Q: The target is the bacterial bifunctional N-acetylglucosamine-1-phosphate uridyltransferase/glucosamine-1-phosphate acetyltransferase.

Target sequence: MGADGKLGAFVEVKNSTIGTGTKVPHLTYVGDADIGEYSNIGASSVFVNYDGTSKRRTTVGSHVRTGSDTMFVAPVTIGDGAYTGAGTVVREDVPPGALAVSAGPQRNIENWVQRKRPGSPAAQASKRASEMACQQPTQPPDADQTP

Starting minibinder: SRFDDVLRVLRAVTRVISVLFYEKITPEQRRLFDEGKERLKNVDPDDALAVYELADLYDRILNAVGHLMGDFGETMKRWIREFMRQIEAYMRSQ

This is the structural model for those sequences.
């Protein structure tokens, strides 16, 4: 125990789903959250699912990367390929591919991942989410185009 | 640090209360919380007894206000109590 500097592996997951390949590190509380595939949740993150009155859910997309100590205040949706800066308090929906930061009120810097991490899995995920949402008026999404 | 994990948990509790619940607790509860927050800021992270006493203070804070945080509050009480057991065992081994 002492030589490792570790007192135990503390992860609590309650009433939540976590997709394939998603990492949820130690000291993290996941309450009432649905997390997609291949996302990376920062250490010591908190999914705040109760506000003193009601339980609400958080949805996190695929290929999302959140900074350490991110706090998710339900109800909130984090789109595919989004990022958060360390210590961010997420109180509003984060669009696909956006970077959420809390220097002052929450800001979403839209399409951030496509500009700053082109070709990344997150960039691909955000691009597909935008195309599926409303960019193709009558064409169904091509299943074979999904990465 | 040997006690980094417990101190991170205490900081997480502090952040949740500060950001979301401070205006929902009584003045008496705020005084207890403010004491914990100040002591957490000043604790020697290598002093096992000081860390233990601080974890105990946070257990008392959560007994007073943890119900407002639902399952998160219950989980934090359980984690803090487990850390307290581990710190006590460490101190006995010295």
């Amino acid at each position: 125990m002492g030589a490792d500097g570790k007192l135990g592996a503390f992860v609590e997951v309650k009433n939540s789903t976590i997709g394939t390949g998603t990492k949820v590190p130690h000291l993290t509380y996941v309450g009432d959250a649905d997390i997609g595939e291949y996302s990376n949740i920062g250490a010591s993150s908190v999914f705040v699912n109760y506000d003193g009155t009601s339980k609400r859910r958080t949805t996190v997309g695929s290929h999302v990367r959140t900074g350490s100590d991110t706090m998710f205040v339900a109800p909130v949706t984090i789109g595919d390929g989004a990022y958060t800066g360390a210590g961010t308090v997420v109180r509003e929906d984060v669009p696909p591919g956006a970077l959420a930061v809390s220097a002052g009120p929450q800001r979403n810097i839209e399409n951030w991942v496509q500009r700053k991490r082109p070709g990344s899995p997150a960039a691909q995920a955000s691009k597909r989410a935008s195309e599926m949402a409303c960019q193709q008026p009558t064409q169904p999404p091509d299943a074979d185009q999904t990465p | 640090s040997r006690f980094d994990d417990v101190l991170r948990v205490l900081r997480a509790v502090t952040r949740v209360i500060s950001v979301l619940f401070y205006e929902k607790i009584t003045p008496e509860q705020r005084r207890l919380f403010d004491e914990g927050k100040e002591r957490l800021k000043n604790v020697d992270p290598d002093d096992a007894l000081a860390v233990y006493e601080l974890a105990d203070l946070y257990d008392r804070i959560l007994n007073a206000v943890g119900h407002l945080m639902g399952d998160f509050g219950e989980t934090m009480k359980r984690w803090i109590r487990e850390f307290m057991r581990q710190i006590e065992a460490y101190m006995r081994s010295q």

A: All structures and binding effects here are computed predictions, not experimental measurements.

Q: What does G73A do? This glycine in the binder's helix 4 has no lasting target contact.

A: It is predicted to be beneficial and is carried forward. Alanine makes no lasting contact either, so it may act by steadying the helix. Elsewhere, binder R15 replaces V19 against target M71, and V19's backbone hydrogen-bonds to target R91.

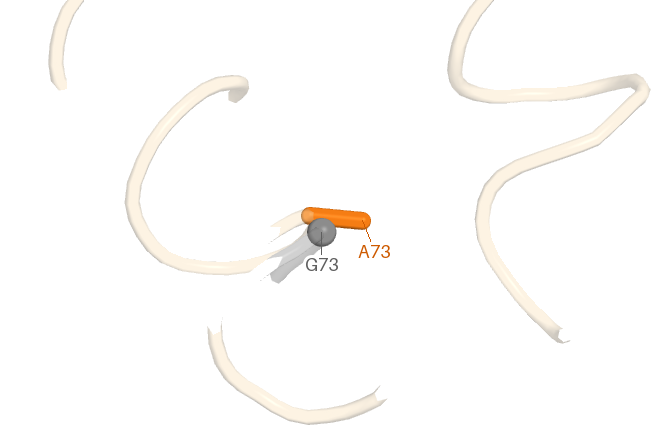
G73A, with the old residue gray and the new one orange; no target residue, which would be blue, is close enough to draw. Here and below, any dashes link polar atoms that lie close in one sampled model; the text follows the consensus of the predictions, so the two can differ.

Q: And R15K? In helix 1, the arginine rests on target M71 and hydrogen-bonds to the target backbone at D69 and G87.

A: The edit is predicted to be neutral and is not kept. Lysine makes the same contacts, suggesting that either long, positive side chain serves.

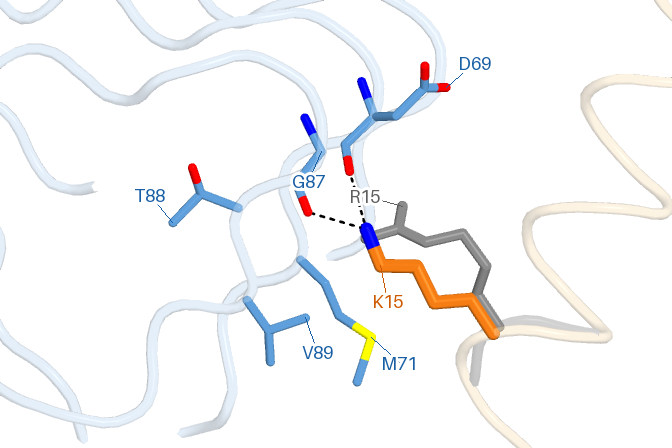
R15K beside target D69, M71 and G87.

Q: What about R15M, V16K and W79L together? Binder V16, like R15, touches target M71, while W79 in helix 4 lies across target F10, V11, E12, L27 and T28.

A: The calculation strongly disfavors this variant. It yields no reliable binding arrangement, so contacts cannot explain the result. Lost hydrogen bonds, a charge beside methionine and a smaller side chain at 79 could each contribute.

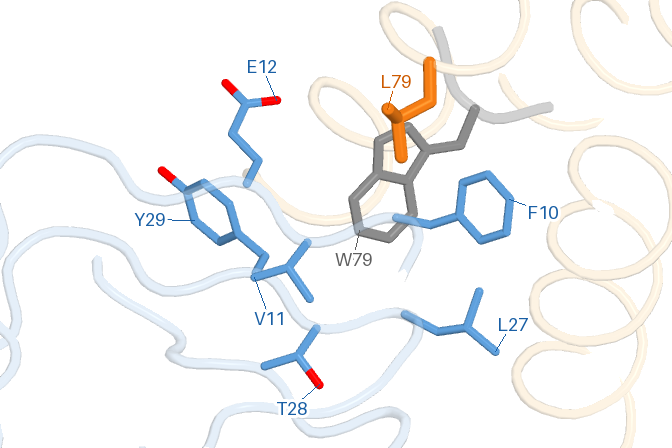
W79L with target F10, V11, E12 and L27.

Q: How do L68V, F72R and T75Q fare? L68 in helix 3 shares a backbone hydrogen bond with target G52. In helix 4, F72 touches target Y29 and V46, its backbone bonding to Y29, and T75 meets target E12 and Y29.

A: The modelled interaction gets much weaker. Binder V68 only grazes target Y50, while R72 and Q75 retain just the packing against target Y29. Losing those hydrogen bonds and the nonpolar cover on target V46 probably matters, though no edit is isolated.

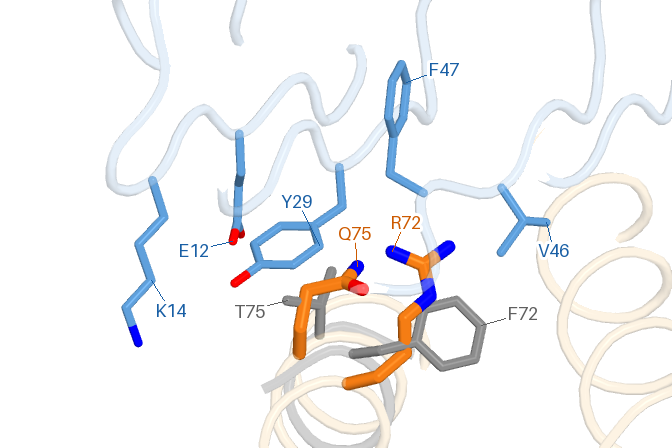
F72R and T75Q near target E12, Y29 and V46.

Q: What happens with R15T, G70E and W79F? Binder R15 and W79 have the contacts already described, and G70, in a loop, brushes target Y50.

A: This is predicted to be strongly deleterious. Binder E70 gains packing against target Y50 and a salt bridge to target K55. However, T15 loses the bonds to the target backbone, and F79 reaches only target F10 and V11. Those losses plausibly outweigh the gain.

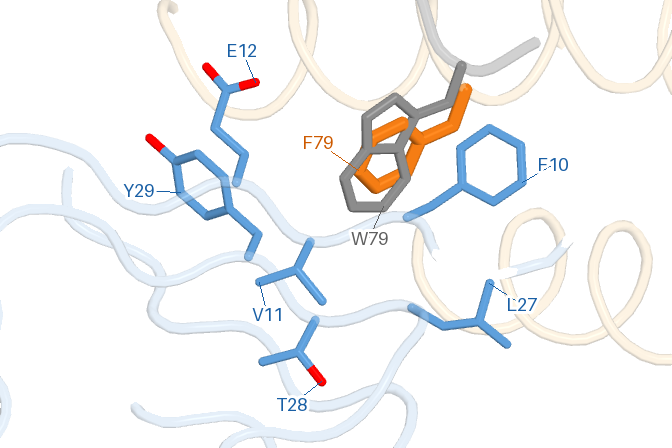
W79F with target F10, V11, E12 and L27.

Q: And W79F with D5E and T75V? D5 in helix 1 sits against target L27, T75 against target E12 and Y29, and W79 on the patch around target F10.

A: The variant is heavily disfavored. Binder E5 and V75 keep their partners, but F79 loses target E12 and T28, and several polar links elsewhere disappear. The smaller ring is a reasonable suspect, although W79 never changes alone.

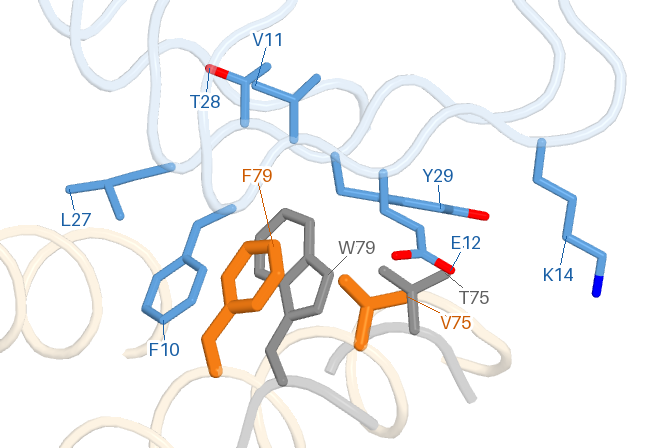
W79F and T75V near target F10, E12, L27 and Y29.

Q: What does V19E do? The backbone of this helix 1 valine hydrogen-bonds to target R91.

A: The modelled interaction is essentially unchanged, so valine stays. Glutamate keeps that bond, adds a salt bridge to target R91 and touches target M71 and V89. The cost of stripping water from its charge may cancel the benefit.

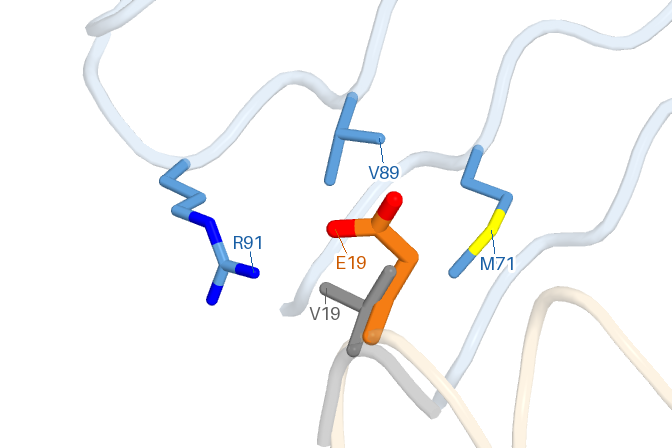
V19E beside target M71, V89 and R91.

Q: How about R8K, R15Y and K24F, all in helix 1? R8 touches target L27, hydrogen-bonds to target S44 and pairs with target D69. R15 bonds to the target backbone at D69 and G87, and K24 does so at D51.

A: Predicted binding becomes much weaker. All those polar links vanish: K8 keeps only target L27, Y15 leans on target M71 and V89, and F24 has no stable partner. Packing seems a poor substitute for them, but the blame cannot be divided.

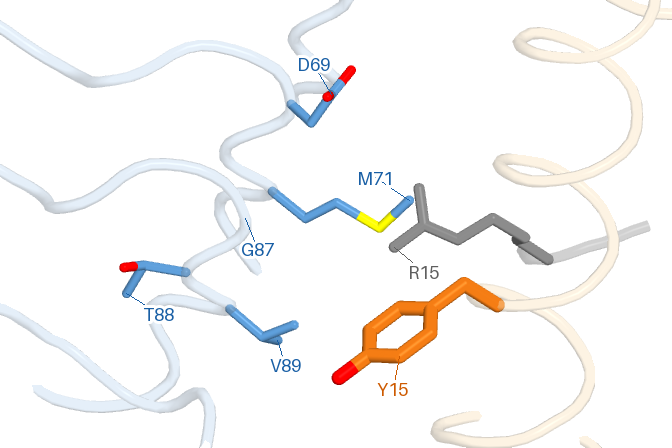
R15Y with target D69, M71, G87 and V89.

Q: What about R15K, Q86R and E88K? R15 still bonds to the target backbone. In helix 4, Q86 skims target F10, and E88 has no persistent contact.

A: The calculation favors this variant, and all three edits join G73A in the best design so far. Binder K15 preserves arginine's contacts, R86 settles against target F10, and K88 stays free. Arginine suits an aromatic face, and R15K alone is neutral, so R86 may be responsible, but K88 or the combination could be too.

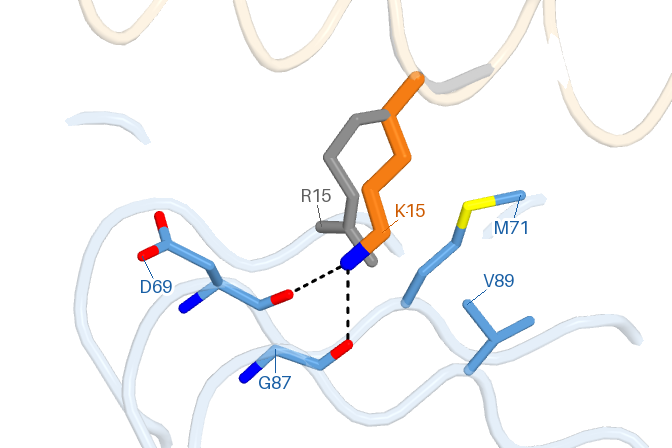
R15K near target D69, M71 and G87, with the old binder overlaid on the new pose.

Q: And A12E? This helix 1 alanine lightly touches target V46.

A: It is predicted to be deleterious. Glutamate hydrogen-bonds to target S44 and presses against S44 and V46, while binder V16 loses target M71. A charge beside nonpolar V46 may cost more than the bond returns.

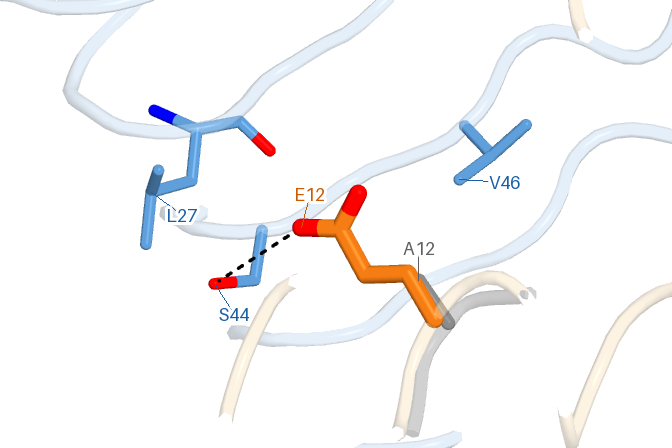
A12E with target L27, S44 and V46.

Q: What does M69Y do? This helix 3 methionine only grazes target Y50.

A: The modelled interaction gets far weaker. Tyrosine grazes the same residue, and binder R78 again lies near the like charge of target K14. The contacts do not explain so large a drop.

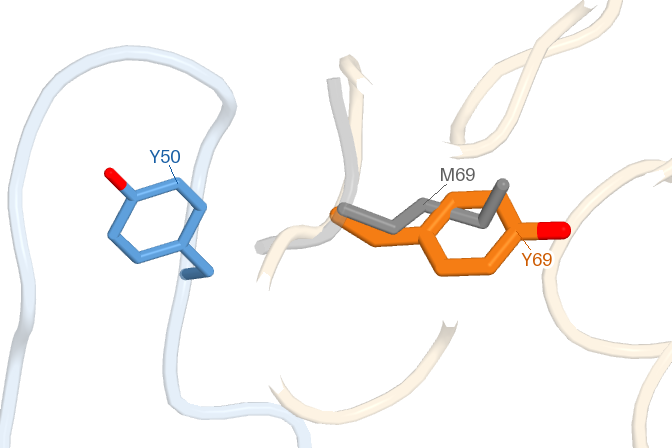
M69Y beside target Y50.

Q: And P27E, in helix 2, where proline has no regular target partner?

A: It is predicted to be neutral and is not kept. Glutamate finds no partner either, as expected outside the interface.

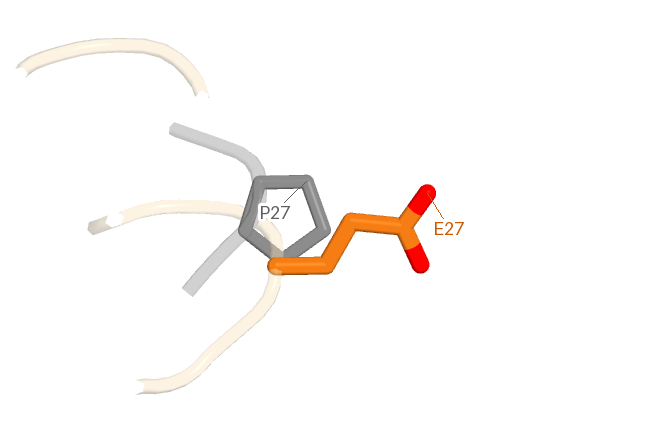
P27E, with no target residue near enough to draw.

Q: How does F21L fare? This helix 1 ring lies against target D51.

A: The calculation disfavors it. Leucine loses that contact, and the hydrogen bonds from binder K24 and L68 to target D51 and G52 also go. The ring may hold this target loop in position.

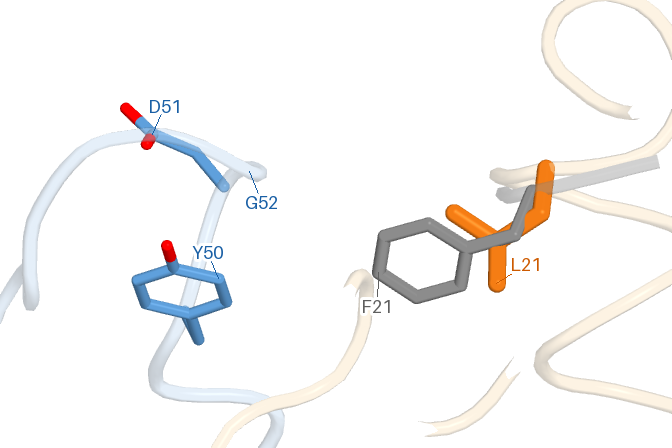
F21L with target Y50, D51 and G52.

Q: What about F72Y? The phenylalanine covers target Y29 and V46, and its backbone bonds to Y29.

A: The modelled interaction gets stronger, and F72Y enters the best design so far. Tyrosine keeps the same contacts, while binder V16 leaves target M71. No new hydrogen bond to the target appears, so the contacts leave the gain unexplained.

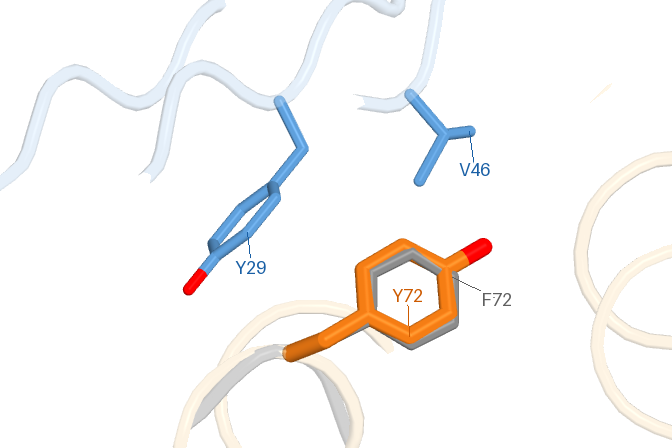
F72Y beside target Y29 and V46.

Q: And V19L? The valine now rests on target M71.

A: The predicted effect is neutral, so valine remains. Leucine also reaches target V89, and binder V16 regains target M71. As with glutamate, extra contact here seems to add little.

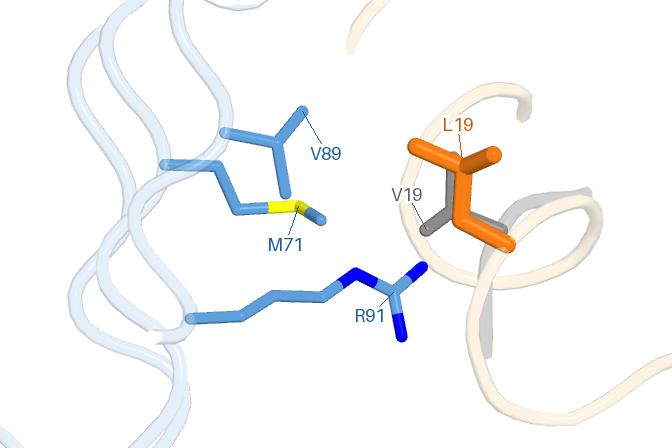
V19L with target M71, V89 and R91.

Q: Which design is best overall?

A: The one carrying R15K, F72Y, G73A, Q86R and E88K. The calculation strongly favors it over the start, and its interface is predicted with confidence.

Final sequence: SRFDDVLRVLRAVTKVISVLFYEKITPEQRRLFDEGKERLKNVDPDDALAVYELADLYDRILNAVGHLMGDYAETMKRWIREFMRRIKAYMRSQ

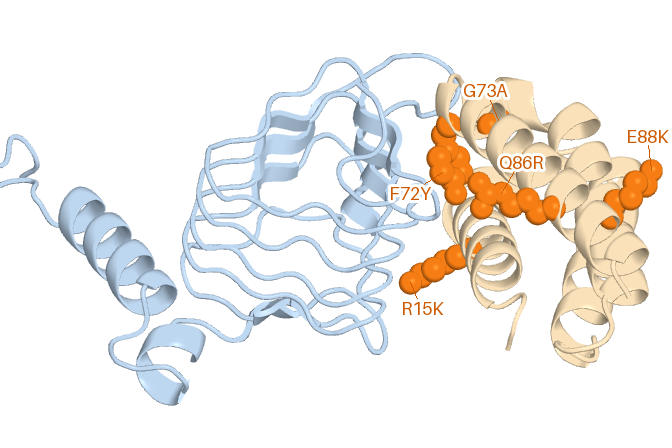
The final complex, with the target pale blue, the binder pale orange and side chains that differ from the start as orange spheres.

Q: What does this target want from a binder?

A: The predictions favor an interface carried by binder helices 1 and 4. Helix 1 supplies long, positive hydrogen-bond donors: R8 for target S44 and D69, lysine or arginine at 15 for the target backbone at D69 and G87, and K24 for that at D51. Nonpolar L20 covers target V48, M71 and V73, while aromatic F21 and the backbone of helix 3's L68 meet target D51 and G52.

On helix 4, they favor tryptophan at 79 across the target's F10 and L27 patch, tyrosine at 72 against target Y29 and V46, alanine over glycine at 73, and possibly arginine at 86. Binder D71 and R78 complement the charges of target K55 and E12.

They disfavor glutamate at binder position 12, leucine at 21 and tyrosine at 69. Combined edits also caution against shrinking W79, losing the ring at 72 or removing helix 1's hydrogen bonds. Positions 19 and 27 tolerate the substitutions tried, and added contacts alone do not ensure stronger predicted binding.